# Designing an antibody against a Tyr recombinase domain-containing protein

The target is a Tyr recombinase domain-containing protein from Eubacteriales: MNKKTVALTDQQYIDIITSIKSGFCHAGREYKPNERIATALTLEANLGLRISDILQLHYCDIIKDGDRYRLNISEIKTGKERIFTVPEEIREYINDYRIGNHMTEQQHLFDLSERQIQKHLLHLDNLKMTA

The starting antibody Fv, numbered sequentially along each chain: VH: DVQLQESGPSLVKPSQTLSLTCSVTGDSVTSNYWSWIRKFPGNRLEYMGYVKDSGTVEYNPSLKSRISITRDTSKNQYYLDLNSVTTEDTATYYCANRRGFYWGQGTLVTVSA VL: DIVLTQSPATLSVTPGNSVSLSCRASQSVILFLHWYQQKSHESPRLLIKYASTRESGIPSRFSGSGSGTDFTLSINSVETEDFGMYFCQQAFLGIYTFGGGTKLEIK

Co-folded model of the target and the binder:
């Protein structure tokens, strides 16, 4: 799905993640806290990967290379191999999510679709724009 | 169970080097990132630095000219050396893993003539 | 360096009441803000990581909220064992820094 070309401000993006993490109301409906979507978006913001690539991640994809951690992925849309440096704090964040959800290192971190994420973003984008 | 224990002198004279040892049990000094943190008399905490599992160090810039963190893998210990101390370095010194999950009990070091 | 400012410096509360402790960062730390408790004669204990995630074994009366630069630790129905110092700590960039602390004391 083609996203709108107008980028959110850093504060707007943080506000969206926080709202998803804590839960929100839209058009009289309650959307319960969703740690999965909030975590996926936090990783997208901090790793610079496409959300489609985030949704395919496993913890074991993160490989220690000397003093650094790297993430080797094949991008869904291009098929290209890409290497990303993973900051230690981000690796720890990912691992805490995995352990807290009782996942193995070989499981997909997220059982989510892009549509589920886009649906949450659309509702929150409307709320933030009218506020 | 991971346990950390600080040891060293409780009194150091100004201009000398403050040297402390952290003894680690239940984990290896090469399997974690190990830090030194201090608490001043006014309850202010300062993160001093840490040593990575590789042996590489990261220091608080305010201390970088005076601080050294080292380790001895055969003794399963890591160390703090703080050079050229003044009375402002009087604090309770803690060893901890970098993430702050395991802490030693702390040791009060007084810098006084 | 990222400066963390905690307020108030001291909170006096009757057990059973609820409190909120504030931590403000000099620049955004996104969600990389942790909360610690330190009781008298004890070492610090991690309570909340990543602004709002409780550490294992921490009672549900502790909760965290906020993002970016403004963070809150909430304690619902304070118990006598909760009195002590509370520190926020950023783990976003550079060397980690702590807030100045909030003392929670019996009223």
């Amino acid at each position: 799905m083609n996203k709108k070309t107008v980028a959110l401000t850093d504060q707007q993006y943080i506000d969206i993640i926080t709202s998803i993490k804590s839960g929100f109301c839209h058009a009289g409906r309650e959307y319960k806290p969703n740690e999965r979507i909030a975590t996926a978006l936090t990783l997208e913001a901090n790793l610079g990967l496409r959300i489609s690539d985030i949704l395919q991640l496993h913890y074991c994809d993160i490989i220690k290379d000397g003093d650094r951690y790297r993430l080797n992925i094949s991008e869904i849309k291009t098929g290209k191999e890409r290497i990303f440096t993973v900051p230690e704090e981000i690796r720890e964040y990912i691992n805490d999510y995995r352990i807290g959800n009782h996942m193995t290192e070989q499981q997909h971190l997220f059982d989510l679709s892009e549509r589920q994420i886009q649906k949450h973003l659309l509702h929150l984008d409307n709320l933030k724009m009218t506020a | 169970d991971v346990q950390l224990q600080e040891s060293g002198p409780s009194l150091v004279k100004p201009s000398q080097t403050l040297s402390l040892t952290c003894s680690v049990t239940g984990d290896s000094v090469t399997s974690n990132y190990w830090s030194w943190i201090r608490k001043f008399p006014g309850n202010r905490l300062e993160y001093m630095g840490y040593v990575k599992d590789s042996g590489t160090v990261e220091y608080n810039p305010s201390l970088k000219s005076r601080i050294s963190i080292t380790r001895d893998t055969s003794k399963n210990q890591y160390y703090l050396d703080l050079n050229s101390v003044t009375t402002e370095d009087t604090a309770t010194y803690y060893c901890a893993n970098r993430r702050g999950f395991y802490w030693g009990q702390g040791t009060l070091v007084t810098v006084s003539a | 360096d990222i400066v963390l400012t905690q307020s108030p410096a001291t909170l006096s509360v009757t057990p059973g009441n609820s409190v909120s402790l504030s931590c403000r960062a000099s620049q955004s730390v996104i969600l990389f803000l942790h909360w610690y408790q330190q009781k008298s004669h004890e070492s610090p204990r991690l309570l909340i990581k990543y602004a709002s995630t409780r550490e294992s074994g921490i009672p549900s009366r502790f909760s965290g909220s906020g993002s970016g630069t403004d963070f809150t630790l909430s304690i619902n129905s304070v118990e006598t064992e909760d009195f002590g110092m509370y520190f926020c700590q950023q783990a976003f960039l550079g060397i980690y820094t702590f807030g100045g602390g909030t003392k929670l004391e019996i009223k």

All structures and binding outcomes here are computer predictions, not measurements.

## Heavy-chain Arg98Pro

Q: What does Arg98Pro do in CDR-H3?

A: The candidate scores far below the starting design, which stays. Arg98 forms salt bridges with the target's Glu88, Glu89 and Glu92, whereas the proline version cannot be placed reliably. Proline removes the charge and restricts the backbone, and either could matter.

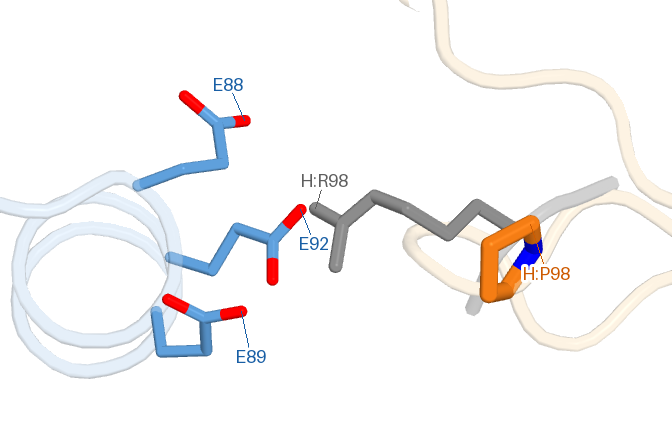
Heavy-chain Arg98Pro on the earlier pose, with the old side chain gray, the new one orange, and target Glu88, Glu89 and Glu92 blue. Here and below, any dashes link polar atoms that lie close in one sampled model; only those that persist from model to model count as bonds in the text.

## Light-chain Leu31Pro

Q: How does Leu31Pro fare in CDR-L1?

A: It scores above the start and becomes the best design so far. Leucine only grazes target Ile17 and Thr42, while proline rests against Thr42 and Tyr93, and light-chain Phe32 gains contact with target Glu89. Closer packing apparently outweighs losing heavy-chain Arg98's bridge to Glu89 and light-chain hydrogen bonds to target Lys21 and Thr18.

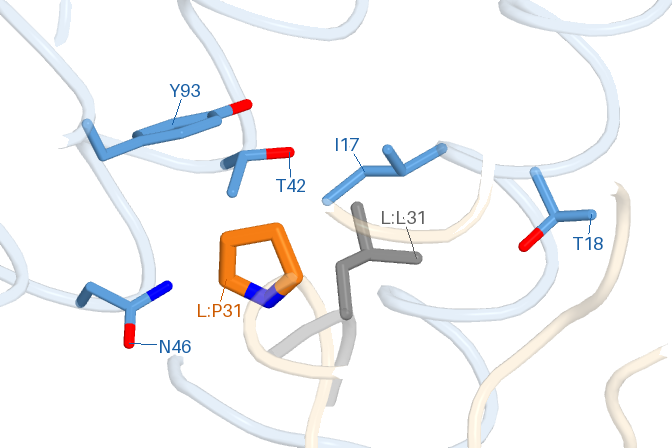
Light-chain Leu31Pro with target Ile17, Thr42 and Tyr93.

## Light-chain Phe32Tyr + Tyr96Arg

Q: What comes of Phe32Tyr + Tyr96Arg, in CDR-L1 and CDR-L3?

A: The pair scores below the best design so far and is dropped. Tyr32 gains a hydrogen bond to target Asn46 but leaves target Tyr93. Arg96 trades a hydrogen bond with target Glu89 for a salt bridge with Glu92, and light-chain Tyr50 loses its hydrogen bond to target Asp96. Neither replacement can be blamed alone.

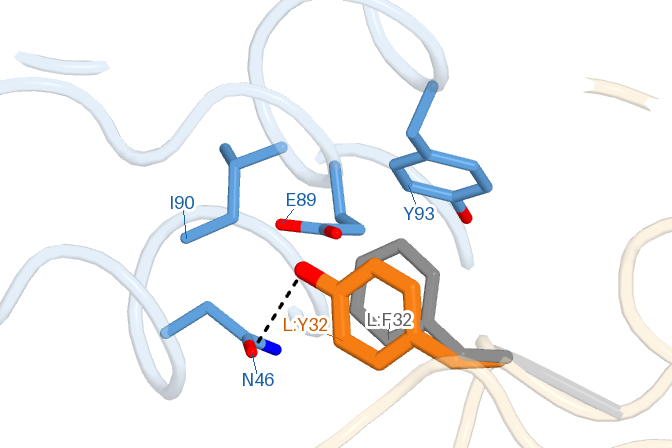
Light-chain Phe32Tyr with target Asn46, Glu89, Ile90 and Tyr93.

## Heavy-chain Ser54Asp + light-chain Tyr96Arg

Q: What about heavy-chain Ser54Asp, in CDR-H2, alongside light-chain Tyr96Arg?

A: This candidate also scores below the best design so far and is set aside. Asp54 bridges to target Lys64, and Arg96 to target Glu89 and Glu92. However, the hydrogen bonds from heavy-chain Ser54 and Thr56 to target Asp67 disappear, as does Tyr96's to Glu89. The new charge pairs may not repay those losses and the cost of shedding water.

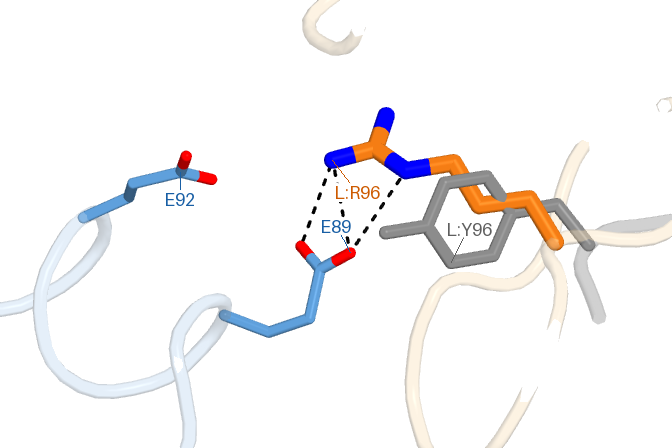
Light-chain Tyr96Arg with target Glu89 and Glu92.

## Light-chain Tyr50Arg

Q: How does CDR-L2 respond to Tyr50Arg?

A: The replacement scores far below the best design so far, so tyrosine stays. Tyr50 lies against target Tyr93 and Asp96 and hydrogen-bonds to the latter. Arginine still touches Tyr93 and forms a salt bridge with Asp96, but no longer packs against it. The ring's shape seems to matter more here than a complementary charge.

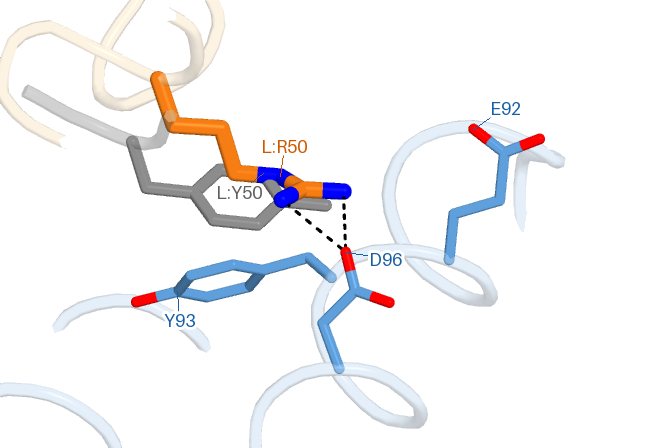
Light-chain Tyr50Arg with target Glu92, Tyr93 and Asp96.

## Light-chain Phe32Tyr + Leu93Tyr

Q: Where does Phe32Tyr + Leu93Tyr land?

A: It scores below the best design so far and is not kept. Tyr32 retains contact with target Glu89 and Ile90 but loses target Tyr93. Light-chain position 93, in CDR-L3, makes no lasting target contact with either side chain. A hydroxyl near nonpolar Ile90 may be unwelcome, though an indirect effect from CDR-L3 is also possible.

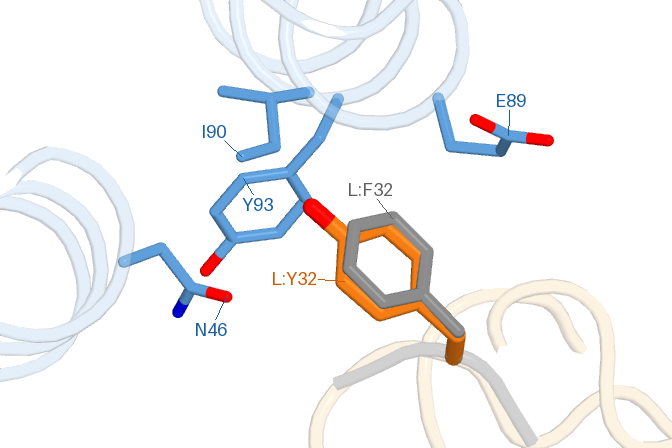
Light-chain Phe32Tyr beside target Asn46, Glu89, Ile90 and Tyr93.

## Light-chain Phe32Leu

Q: What happens with Phe32Leu alone?

A: This one scores above the best design so far and takes its place. Leucine also gives up target Tyr93 while staying against Glu89 and Ile90, so that aromatic contact looks dispensable. The backbone of light-chain Ile30 gains a hydrogen bond to target Asn46, suggesting that a smaller nonpolar side chain lets CDR-L1 settle better.

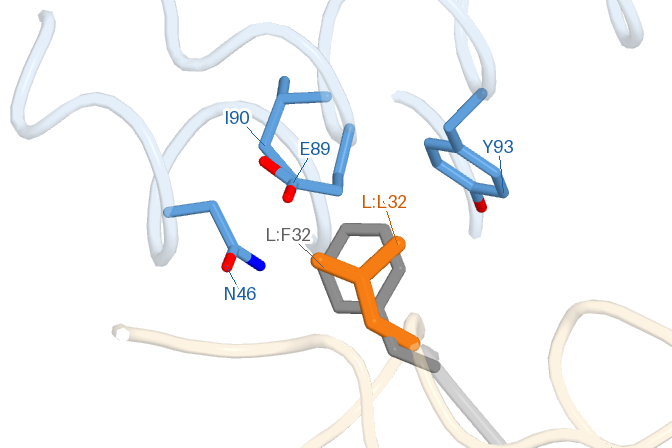
Light-chain Phe32Leu with target Asn46, Glu89, Ile90 and Tyr93.

## Light-chain Pro31Ile

Q: With Leu32 in place, what does Pro31Ile do?

A: Isoleucine scores far below the best design so far, and proline remains. Pro31 now nestles against target Thr42, Ile90 and Tyr93, whereas isoleucine meets Thr42 and Asn46. Light-chain Ile30 loses its backbone bond to Asn46, and light-chain Tyr50 loses its hold on target Asp96. Proline's compact, rigid ring probably helps position these neighbours.

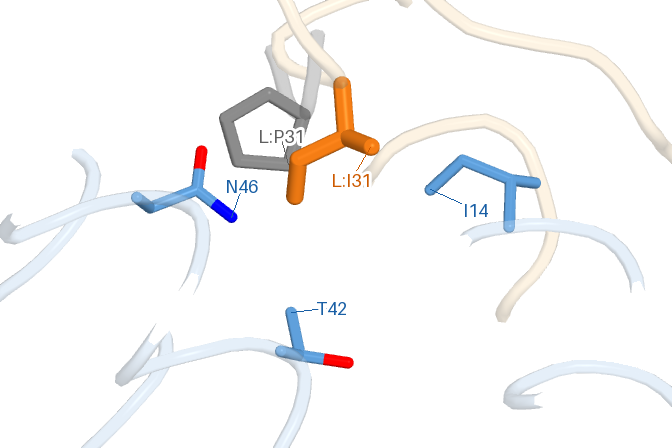
Light-chain Pro31Ile near target Ile14, Thr42 and Asn46, with the old binder laid onto the new pose.

## Heavy-chain Arg99Gln

Q: What is the effect of Arg99Gln in CDR-H3?

A: The candidate scores below the best design so far and is discarded. Glutamine still leans on target Glu92 but cannot reproduce arginine's salt bridges to Glu92 and Asp96. Light-chain Tyr50's hydrogen bond to Asp96 also goes. This acidic stretch of helix appears to favor a positive charge at position 99.

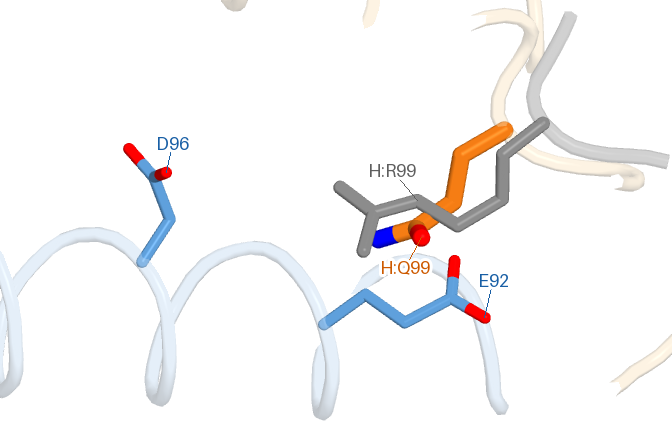
Heavy-chain Arg99Gln with target Glu92 and Asp96.

## Light-chain Leu32Lys

Q: How does Leu32Lys compare in CDR-L1?

A: It scores far below the best design so far, which keeps leucine. Leu32 sits against target Glu89 and Ile90, but the lysine candidate has no dependable pose to inspect. Despite the nearby glutamate, burying a charge beside Ile90 is plausibly costly.

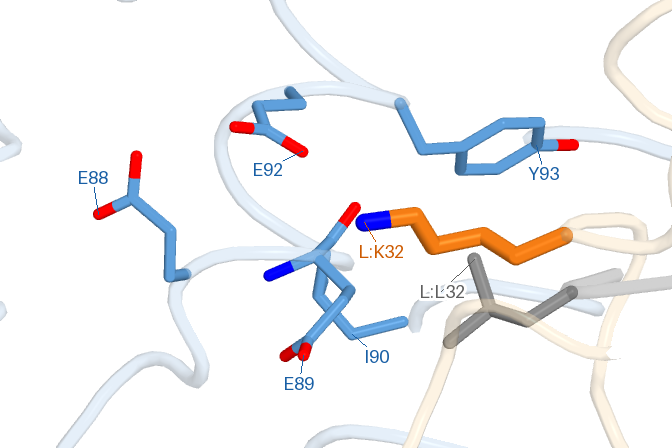
Light-chain Leu32Lys on the earlier pose, with target Glu89, Ile90 and Tyr93.

## Light-chain Phe92Trp + Tyr96Ile

Q: What follows from Phe92Trp + Tyr96Ile, both in CDR-L3?

A: Together they score below the best design so far, and neither carries forward. Phe92 only brushes target Asn46, while tryptophan reaches target Ile90. Isoleucine gives up Tyr96's hydrogen bond and packing with target Glu89, and light-chain Ile30 loses its bond to Asn46. The losses may outweigh the gain, but the replacements' effects cannot be separated.

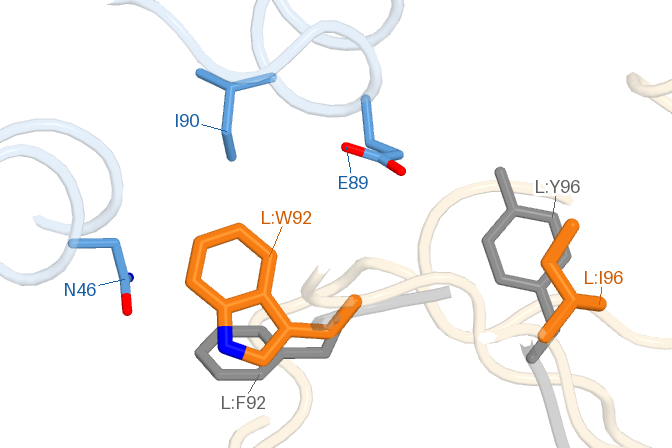
Light-chain Phe92Trp + Tyr96Ile with target Asn46, Glu89 and Ile90.

## Heavy-chain Arg98Tyr

Q: How does Arg98Tyr play out in CDR-H3?

A: Tyrosine scores far below the best design so far and is rejected. Arg98 bridges to target Glu88 and Glu92, and this replacement leaves the pose uncertain. Since tyrosine lacks proline's backbone restriction, lost charge is the likelier shared explanation.

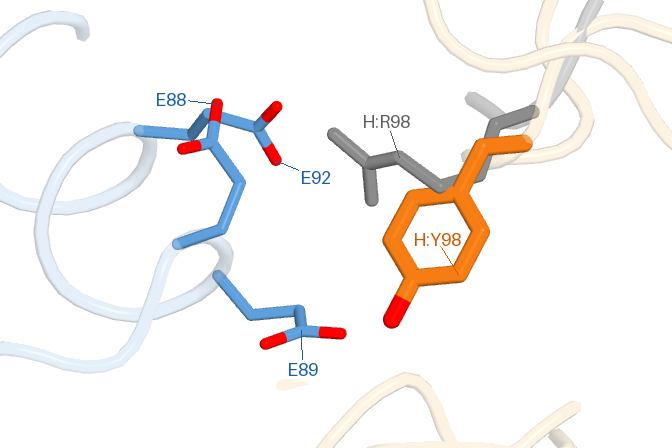
Heavy-chain Arg98Tyr on the earlier pose, with target Glu88, Glu89 and Glu92.

## Light-chain Ala51Trp + Ser52Asp

Q: What does Ala51Trp + Ser52Asp do in CDR-L2?

A: The pair scores above the best design so far, and both carry forward. Ala51 has no stable target contact, but tryptophan lies against target Lys21, while Asp52 turns serine's hydrogen bond with that lysine into a salt bridge. Lysine's hydrocarbon stem and charged tip plausibly suit this pairing, though neither replacement is tested alone. Light-chain Ser28 and Ile30 also gain packing against target Ile14 and Ile17, respectively, and light-chain Gly68's backbone hydrogen-bonds to target Thr18.

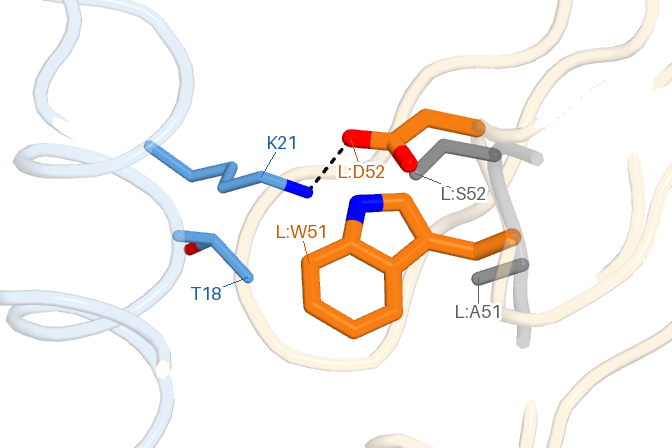
Light-chain Ala51Trp + Ser52Asp with target Thr18 and Lys21.

## Heavy-chain Arg98Lys

Q: Where does Arg98Lys leave the design?

A: It scores about level with the best design so far, and arginine is retained. Lysine keeps the salt bridge to target Glu92 and exchanges Glu88 for Glu89. Positive charge seems to count for more than the exact glutamate partner.

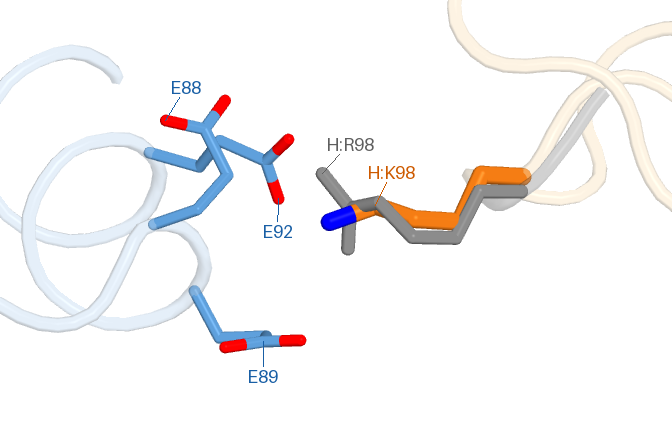
Heavy-chain Arg98Lys with target Glu88, Glu89 and Glu92.

## The resulting design

The best design overall carries light-chain Leu31Pro + Phe32Leu + Ala51Trp + Ser52Asp. It scores far above the start, with a confidently predicted interface.

Its sequence: VH: DVQLQESGPSLVKPSQTLSLTCSVTGDSVTSNYWSWIRKFPGNRLEYMGYVKDSGTVEYNPSLKSRISITRDTSKNQYYLDLNSVTTEDTATYYCANRRGFYWGQGTLVTVSA VL: DIVLTQSPATLSVTPGNSVSLSCRASQSVIPLLHWYQQKSHESPRLLIKYWDTRESGIPSRFSGSGSGTDFTLSINSVETEDFGMYFCQQAFLGIYTFGGGTKLEIK

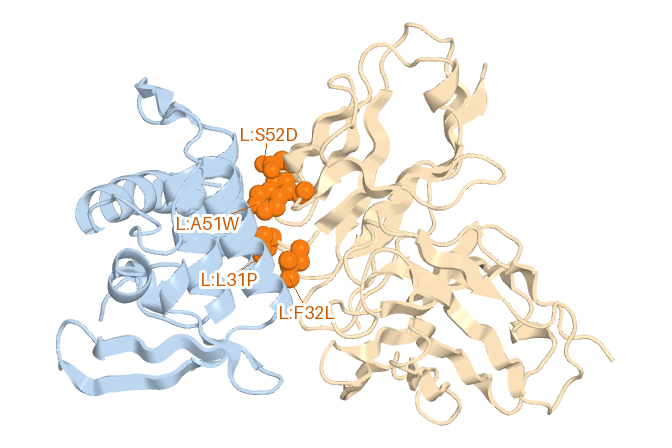
The final complex, with the target pale blue, the binder pale orange, and side chains that differ from the start as orange spheres.

## What this target wants from a binder

The predictions favor positive side chains in CDR-H3, facing the target's acidic Glu88, Glu89, Glu92 and Asp96: arginine or lysine at heavy-chain 98, and arginine at 99. Heavy-chain Ser54 and Thr56 add hydrogen bonds to target Asp67, though their individual worth is untested.

In the light chain, they favor compact nonpolar residues, Pro31 and Leu32, against the patch around target Thr42, Ile90 and Tyr93. Light-chain Trp51 and Asp52 together suit target Lys21. Tyrosine is preferred at light-chain 50, facing target Tyr93 and Asp96, and probably at light-chain 96, facing target Glu89, although that position changes only in paired replacements.

For predicted binding, avoid neutralizing heavy-chain 98 or 99, swapping light-chain Pro31 for isoleucine, or putting positive charge at light-chain 32 or 50. A nearby acid is not reason enough to add a basic residue, since a new salt bridge may be worth less than the packing it displaces.